An antibody Fv against the DNA/RNA-binding protein Alba

The starting design is an antibody Fv that rests, mostly through its light chain, on a largely helical surface of Alba, a DNA/RNA-binding protein from Nitrososphaerota. Every structure and binding outcome described here is computed, and none has been measured.

Target sequence: MILELNLSQKHLQSKETKSSKSPEERDVIFVGTKPIMTYVSATLTQLSTRPTVTIKARGKRITQAVDVSQMIVKRMDSVGYVISDVRISSDSLTSQDGKQRNVSTMEIDISKE

Starting design: VH: QVQLTESGPGLVAPSQSLSITCTVSGFSLSNNNMHWVRQPPGKGLEWLVVIHSDGEADYNSALKSRLSISKDNSKSQVFLKMNSLQTDDTAMYYCARDIYDGYWGQGTTLTVSS VL: DIELTQSPATLSVTPGDSVSLSCRASQSIEMFLHWYQQKSHESPRLLIKYAKFRLSGIPSRFSGSGSGTDFTLSINSVETEDFGMYFCQQDDSPPLTFGGGTKLEIK

Predicted starting complex, target first:
């Protein structure tokens, strides 16, 4: 665990996550290109004050969102947290070249049973 | 059910080496990190080393020159070796899974004495 | 290395008293602080992980608070089974370190 997931990166991850969020989205974690432990630490932090935290991702980041959710459940099942809902959808986006492209999205809720 | 059991020599002379084994059941070493922690009699806990699920290890830097860890996933065993033992290495030695999961073995006592 | 300083070293109380045990870290460890109980001749038992999250099966009289550098384990209405040693432990930065412990003993 410790060597595979550098604890020093958890400190940097928390700082970066805070700077990217609005107050209305404090219980939503958008998975992007940062190290996976950034999202794990942010999720644990939000779970300390929120009954449910949602992990959201699009496209190729969906795999990482699943990975984050599984790492959280492994750490927190002894406390009683589970994946309580999974929602998938397809969004239509207009890219820079003006073309419509469909992008898969996933939302994963983590809450206490 | 998760079980961890340490086994070791019990009594060892100074300057000799310690070899202790943690045998586990109920989970896979390929999916879990394993730690060694020691506790001198009447004293606190000292973290020694972790071996990760992928076989990489991190050592407590104060003891790194004397420690080595390895595992055999197929036998569900983790091995700790400590060289150049001194009397202040006398302690209870525990193995633990992932440490934050709360699964610890019962411990094995090492006494370093002439 | 991150040093964890526990205070007091010993708490002498009567069953039914409420107590607070302190753990201070030498630098911010955010919420990466865990609490263990250790009774005589037993291995440590994890009570609370990530400062505030009580494990399933741990009595509700145990609670944790704090973040950053100052952390508290509270026991409301101590029971006779609660006497023993209490350790804090951090996994924010390697090496993992433990506090020196607080002994909770019967007055």
């Amino acid at each position: 665990m410790i060597l595979e997931l550098n604890l020093s990166q958890k400190h940097l991850q928390s700082k970066e996550t805070k700077s990217s969020k609005s107050p209305e989205e404090r219980d939503v974690i958008f998975v992007g290109t940062k190290p996976i432990m950034t999202y794990v630490s942010a999720t644990l932090t939000q779970l300390s004050t929120r009954p449910t935290v949602t992990i959201k991702a699009r496209g190729k980041r969906i795999t990482q969102a699943v990975d984050v959710s599984q790492m959280i459940v492994k750490r927190m099942d002894s406390v009683g947290y589970v994946i309580s809902d999974v929602r998938i959808s397809s969004d239509s986006l207009t890219s820079q070249d003006g073309k419509q492209r469909n992008v898969s999205t996933m939302e994963i809720d983590i809450s206490k049973e | 059910q998760v079980q961890l059991t340490e086994s070791g020599p019990g009594l060892v002379a100074p300057s000799q080496s310690l070899s202790i084994t943690c045998t586990v059941s109920g989970f896979s070493l390929s999916n879990n990190n394993m730690h060694w922690v020691r506790q001198p009699p009447g004293k606190g806990l000292e973290w020694l080393v972790v071996i990760h699920s992928d076989g990489e290890a991190d050592y407590n830097s104060a003891l790194k020159s004397r420690l080595s860890i390895s595992k055999d996933n197929s036998k569900s065993q983790v091995f700790l070796k400590m060289n150049s033992l001194q009397t202040d290495d006398t302690a209870m030695y525990y193995c633990a899974r992932d440490i934050y999961d709360g699964y610890w073995g019962q411990g094995t006592t090492l006494t370093v004495s002439s | 290395d991150i040093e964890l300083t526990q205070s007091p070293a010993t708490l002498s109380v009567t069953p039914g008293d409420s107590v607070s045990l302190s753990c201070r870290a030498s630098q911010s460890i955010e919420m990466f602080l865990h609490w263990y109980q250790q009774k005589s001749h037993e291995s440590p038992r994890l009570l609370i992980k990530y400062a505030k999250f009580r494990l399933s099966g741990i009595p509700s009289r145990f609670s944790g608070s704090g973040s950053g550098t100052d952390f508290t384990l509270s026991i409301n209405s101590v029971e006779t089974e609660d006497f023993g040693m209490y350790f804090c432990q951090q996994d924010d930065s390697p090496p993992l370190t433990f506090g020196g412990g607080t002994k909770l003993e019967i007055k």

Binder residues are marked HC (heavy chain) or LC (light chain), and unmarked residues belong to the target. Numbering runs sequentially along each chain and follows no antibody scheme.

LC Phe53 lies against Leu47, Ser48, Met76, Val79 and Tyr81. LC Tyr50 touches Leu44, Arg75 and Met76 and hydrogen-bonds to Arg75, while LC Met31 meets Leu44 and Thr45. LC Lys49 and LC Ser56 hydrogen-bond to Ser78 in a target loop. HC Asp98 forms a salt bridge with Lys74, HC Tyr100 leans on Arg75, and HC His52 contacts Met1.

What happens when HC H52F, LC F32G and LC Y50G are made together? Predicted binding is far weaker, and the variant has no reliable placement on the target. In the parent, HC His52 hydrogen-bonds to the backbone of Met1, which a phenylalanine side chain cannot do. The glycines remove the ring of LC Phe32, which only grazes Lys10 and Ser41, and the well-engaged ring of LC Tyr50. The latter loss looks costlier, but the variant does not isolate it.

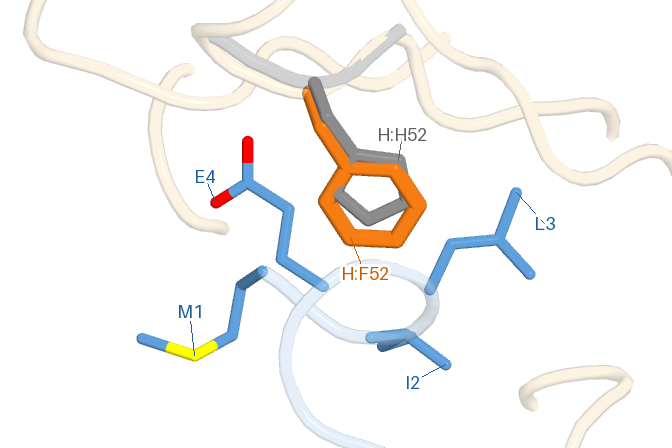
HC H52F near target Met1, Ile2, Leu3 and Glu4, overlaid on the parent's pose, with the old side chain gray, the new one orange and target residues blue. The close-ups each come from a single predicted structure, whose polar contacts are dashed; a bond that most other predictions lack is treated as absent in the text.

How does a variant with HC D54P, LC Y50E and LC F53P fare? It is predicted to be severely damaging, with no dependable pose. HC Asp54 has no lasting target contact in the parent, whereas LC Tyr50 and LC Phe53 cover the hydrophobic surface around Met76. Glutamate would bring a charge to that surface, and proline offers less bulk and restricts the loop backbone. Any of these changes could contribute.

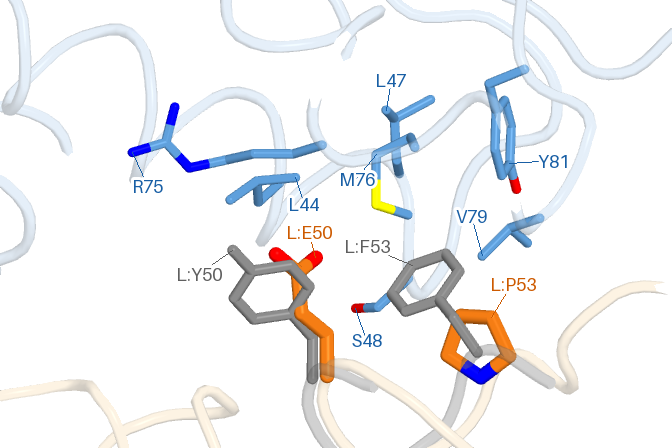
LC F53P and LC Y50E overlaid on the parent's pose, near target Leu44, Leu47, Arg75, Met76 and Tyr81.

What does LC M31L do alone? It is predicted to stabilize the complex, and this variant becomes the parent. Leucine touches Leu44 and Thr45 just as methionine does, but the pose shifts. LC Glu30 gains a hydrogen bond to Ser41, and LC Phe32 settles against Met37 and Ser41. The shorter, branched side chain may let its neighbors sit better against the helix.

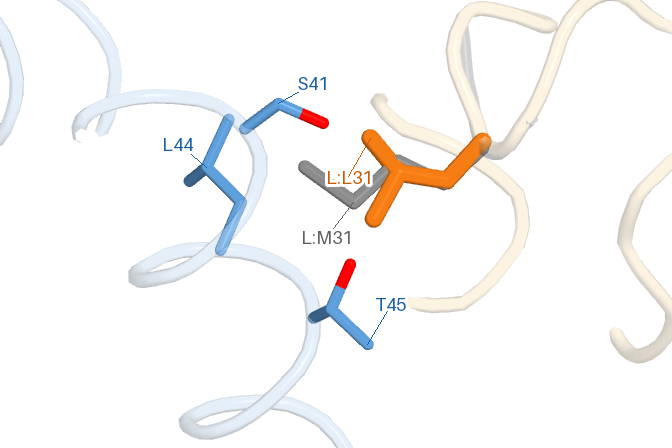
LC M31L beside target Ser41, Leu44 and Thr45, with the old binder laid onto the new pose.

What follows from adding HC N31Q, HC H52F and LC Y50V to this parent? The set is predicted to destabilize the complex greatly, leaving its arrangement uncertain. In the parent, the backbone of HC Asn31 hydrogen-bonds to Lys74, and HC His52 no longer holds the target steadily. Valine is hydrophobic but lacks the reach of LC Tyr50 and cannot replace its hydrogen bond to Arg75, a plausible cause that is not tested separately.

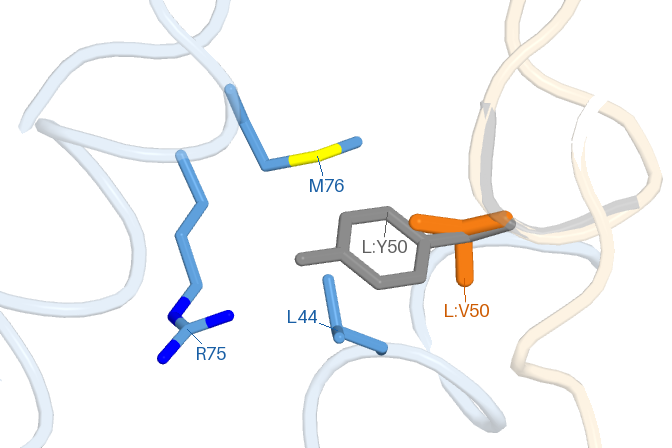
LC Y50V overlaid on the parent's pose, with target Leu44, Arg75 and Met76.

How does the complex respond to LC F53W? Predicted binding is much weaker, and no trustworthy pose emerges. Phenylalanine fits among Leu47, Ser48, Met76, Val79 and Tyr81. Tryptophan keeps the aromatic character, so its larger ring may be hard to accommodate in this particular parent, though the contacts do not establish that.

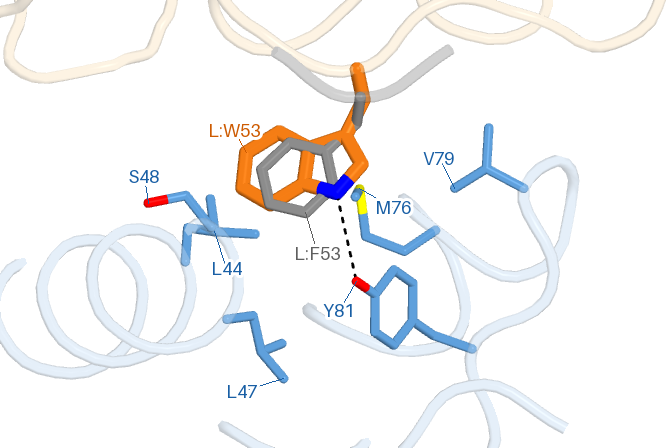
LC F53W among target Leu47, Ser48, Met76, Val79 and Tyr81.

What is the effect of LC D91E? It is predicted to be tolerated, with essentially no change, and the parent is kept. Aspartate makes no steady contact with the target. The longer glutamate just brushes Arg75 in a shifted pose, apparently too lightly for the opposite charges to help.

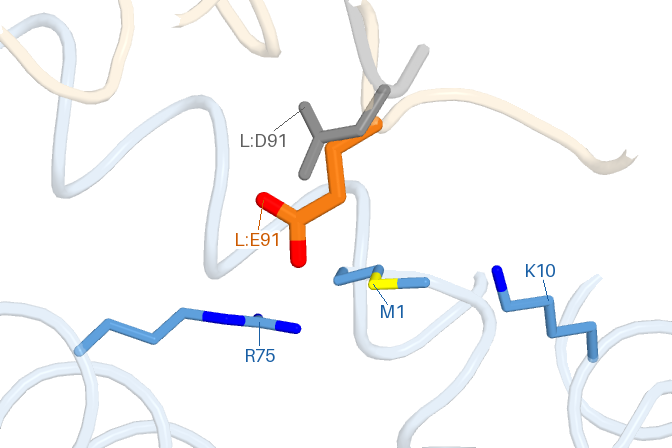
LC D91E with target Met1, Lys10 and Arg75.

What comes of shortening a side chain with LC E30D? Predicted binding is about the same, so the mutation is not carried forward here. Aspartate keeps both the charge of glutamate and its hydrogen bond to Ser41, which suggests that either length serves.

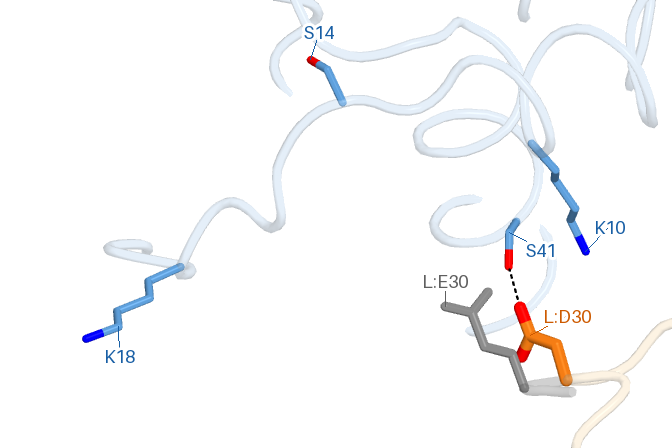
LC E30D with target Lys10, Ser14, Lys18 and Ser41.

Where do HC N32Y, LC F32I and LC F53V lead? Together they are predicted to be highly damaging, and the binder cannot be placed with confidence. HC Asn32 only skims Lys74 in the parent, but LC Phe32 covers Met37 and Ser41, and LC Phe53 fills the patch around Leu47 and Val79. Smaller, branched side chains may fail to replace those flat rings, although the new tyrosine could also interfere.

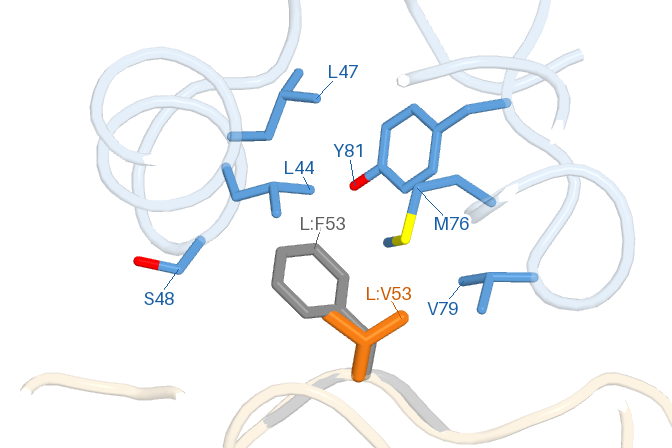
LC F53V overlaid on the parent's pose, near target Leu47, Met76, Val79 and Tyr81.

What about LC E30Y, LC Y50D and LC D92M? This variant's predicted binding is far weaker, with no settled pose. LC Asp92 has no steady contact to lose, but the other mutations put the hydrogen bond to Ser41 at risk and remove the ring lying on Leu44, Arg75 and Met76. Aspartate might attract Arg75, yet it is probably too short and polar to stand in for tyrosine.

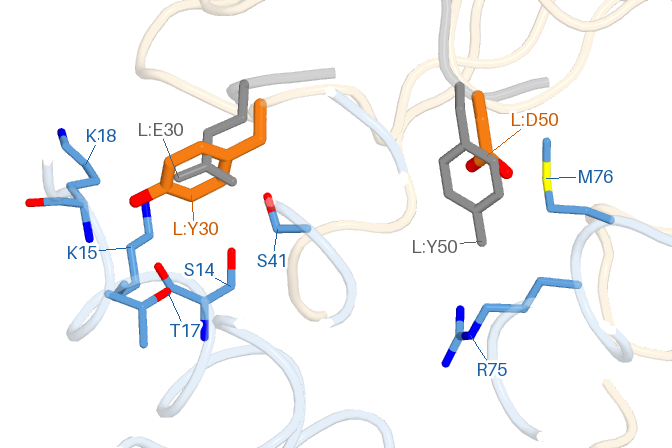
LC Y50D and LC E30Y overlaid on the parent's pose, near target Lys18, Ser41, Arg75 and Met76.

How does LC F53W behave alongside HC D101R and LC E30H? The combination is predicted to destabilize the complex severely and yields no reliable pose. HC Asp101 grazes Lys74 in the parent, so arginine there could be repelled, and histidine may disturb the bond from LC Glu30 to Ser41. Since LC F53W alone is already predicted to be very damaging, the part its companions play is unclear.

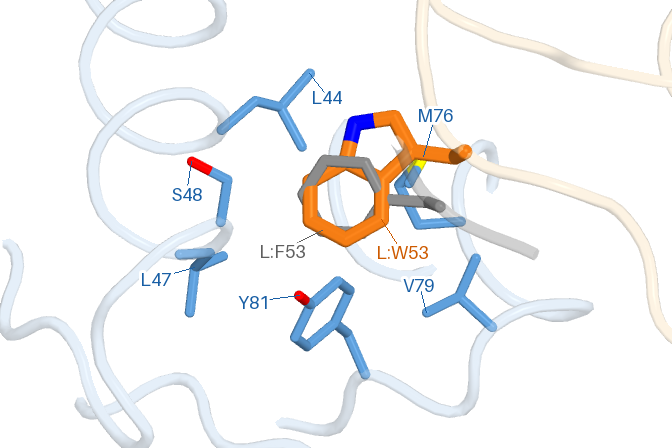
LC F53W beside target Leu44, Leu47, Met76, Val79 and Tyr81.

How does LC F53W behave alongside LC E30D and LC D92K? This combination is predicted to be advantageous, and all three mutations pass into the new parent. In a shifted pose, LC Trp53 keeps the contacts of phenylalanine and adds a hydrogen bond to Tyr81, presumably through its ring NH. LC Asp30 both hydrogen-bonds to Ser41 and presses against it. LC Phe32 gains contact with Leu44, while LC Ser56 loses its hydrogen bonds to Ser78.

LC Lys92, like the aspartate it replaces, has no steady target contact, so its role is unexplained. Made singly, LC F53W is predicted to be very damaging and LC E30D neutral. The gain therefore cannot be assigned to one mutation, though the altered pose may make room for the larger ring.

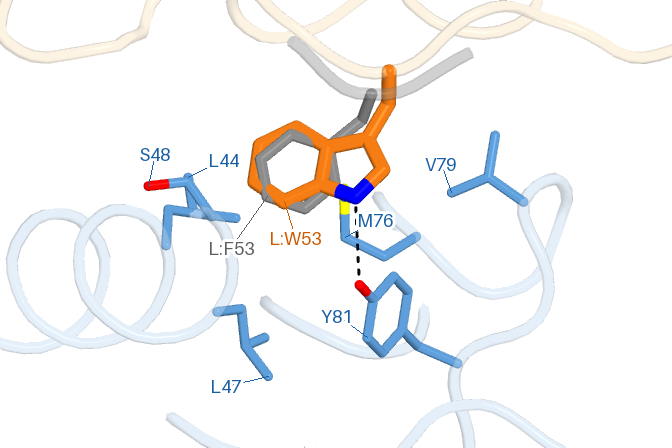
LC F53W with target Leu47, Ser48, Met76, Val79 and Tyr81.

What does HC Y100R do to this parent? It makes predicted binding much weaker and leaves the pose undetermined. The tyrosine ring lies along Lys74 and Arg75. Arginine gives up that ring and puts a positive charge beside two others, so lost packing and repulsion are both likely.

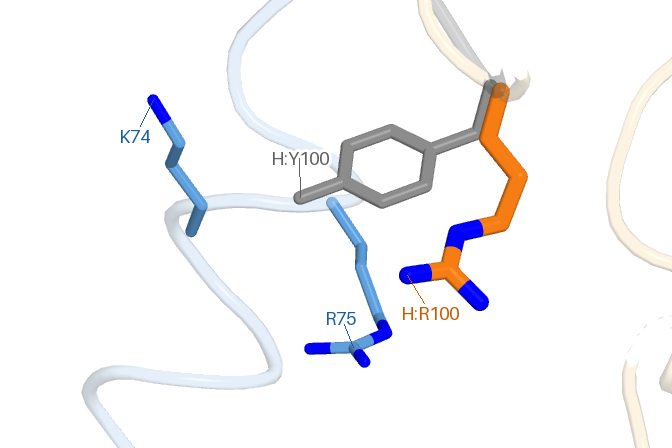
HC Y100R overlaid on the parent's pose, beside target Lys74 and Arg75.

How does LC F32K compare with the parent? It is predicted to be strongly damaging, with no convincing placement of the binder. LC Phe32 now rests on Met37, Val40, Ser41 and Leu44, a mostly nonpolar helix face. A flexible, charged lysine would probably cover it poorly and be costly to bury.

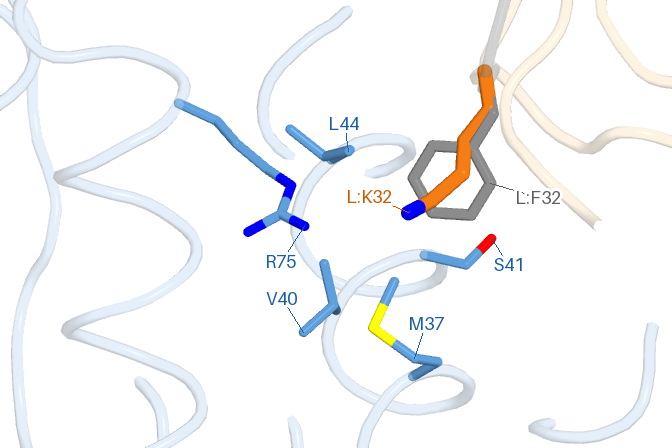
LC F32K overlaid on the parent's pose, near target Met37, Val40, Ser41 and Leu44.

What happens when LC D91E is made in the current parent? Predicted binding is stronger, and the mutation is kept. Aspartate still has no steady contact, but glutamate, one methylene longer, forms a salt bridge with Arg75. The same mutation merely brushes that arginine in the earlier parent, so the intervening changes seem to have brought it within reach.

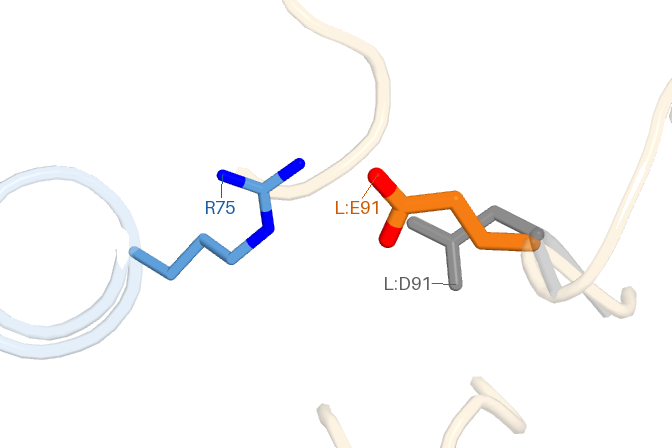
LC D91E beside target Arg75.

What results from HC N31Y, HC Y100F and LC L31H? They are predicted to destabilize the complex greatly, no clear pose is found, and the parent stays. Histidine puts a more polar ring where LC Leu31 meets Leu44 and Thr45. HC Asn31 bonds to Lys74 through its backbone and HC Tyr100 lies against Lys74 and Arg75, contacts their replacements could in principle keep. That casts suspicion on the histidine without isolating it.

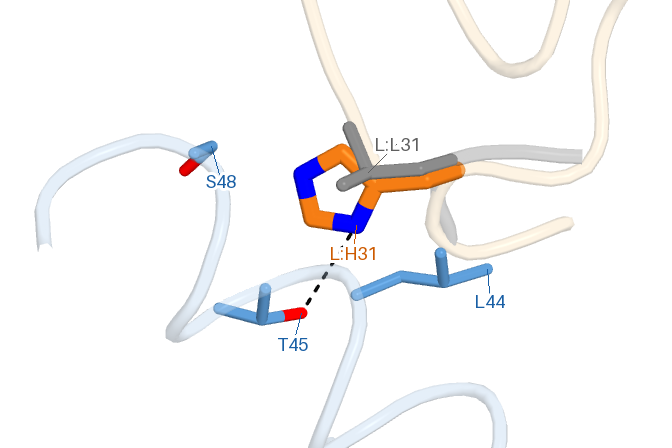
LC L31H with target Leu44, Thr45 and Ser48.

The best design overall carries LC E30D, LC M31L, LC F53W, LC D91E and LC D92K. Its predicted binding is far stronger than that of the starting design, and its interface is modelled with confidence.

Final design: VH: QVQLTESGPGLVAPSQSLSITCTVSGFSLSNNNMHWVRQPPGKGLEWLVVIHSDGEADYNSALKSRLSISKDNSKSQVFLKMNSLQTDDTAMYYCARDIYDGYWGQGTTLTVSS VL: DIELTQSPATLSVTPGDSVSLSCRASQSIDLFLHWYQQKSHESPRLLIKYAKWRLSGIPSRFSGSGSGTDFTLSINSVETEDFGMYFCQQEKSPPLTFGGGTKLEIK

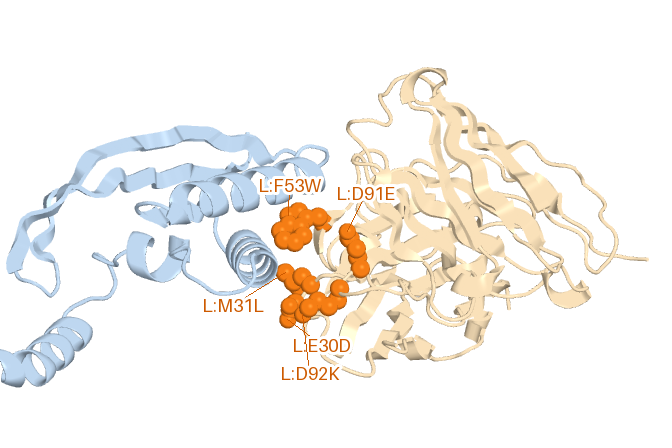
The whole final complex, with the target pale blue, the binder pale orange and side chains that differ from the start as orange spheres.

Against this target, the predictions favor aromatic and nonpolar side chains over the helical surface: LC Leu31 on Leu44 and Thr45, LC Phe32 on Met37 and Leu44, LC Tyr50 across Leu44, Arg75 and Met76, and a large ring at LC position 53 among Leu47, Val79 and Tyr81. Tryptophan is favored there only in the company of LC Asp30 and LC Lys92, among the variants tried.

Around that core they favor polar partners: an acid at LC position 30 for Ser41, LC Lys49 for Ser78 and the Arg75 backbone, and HC Asp98 and LC Glu91 for the charges of Lys74 and Arg75, with HC Tyr100 lying alongside. LC Lys49 and HC Asp98 are never mutated, so their value is inferred from contacts alone. The predictions disfavor positive charge at HC position 100 or LC position 32, and every variant that removes the aromatic ring at LC position 50 or 53, although those losses always come with other mutations.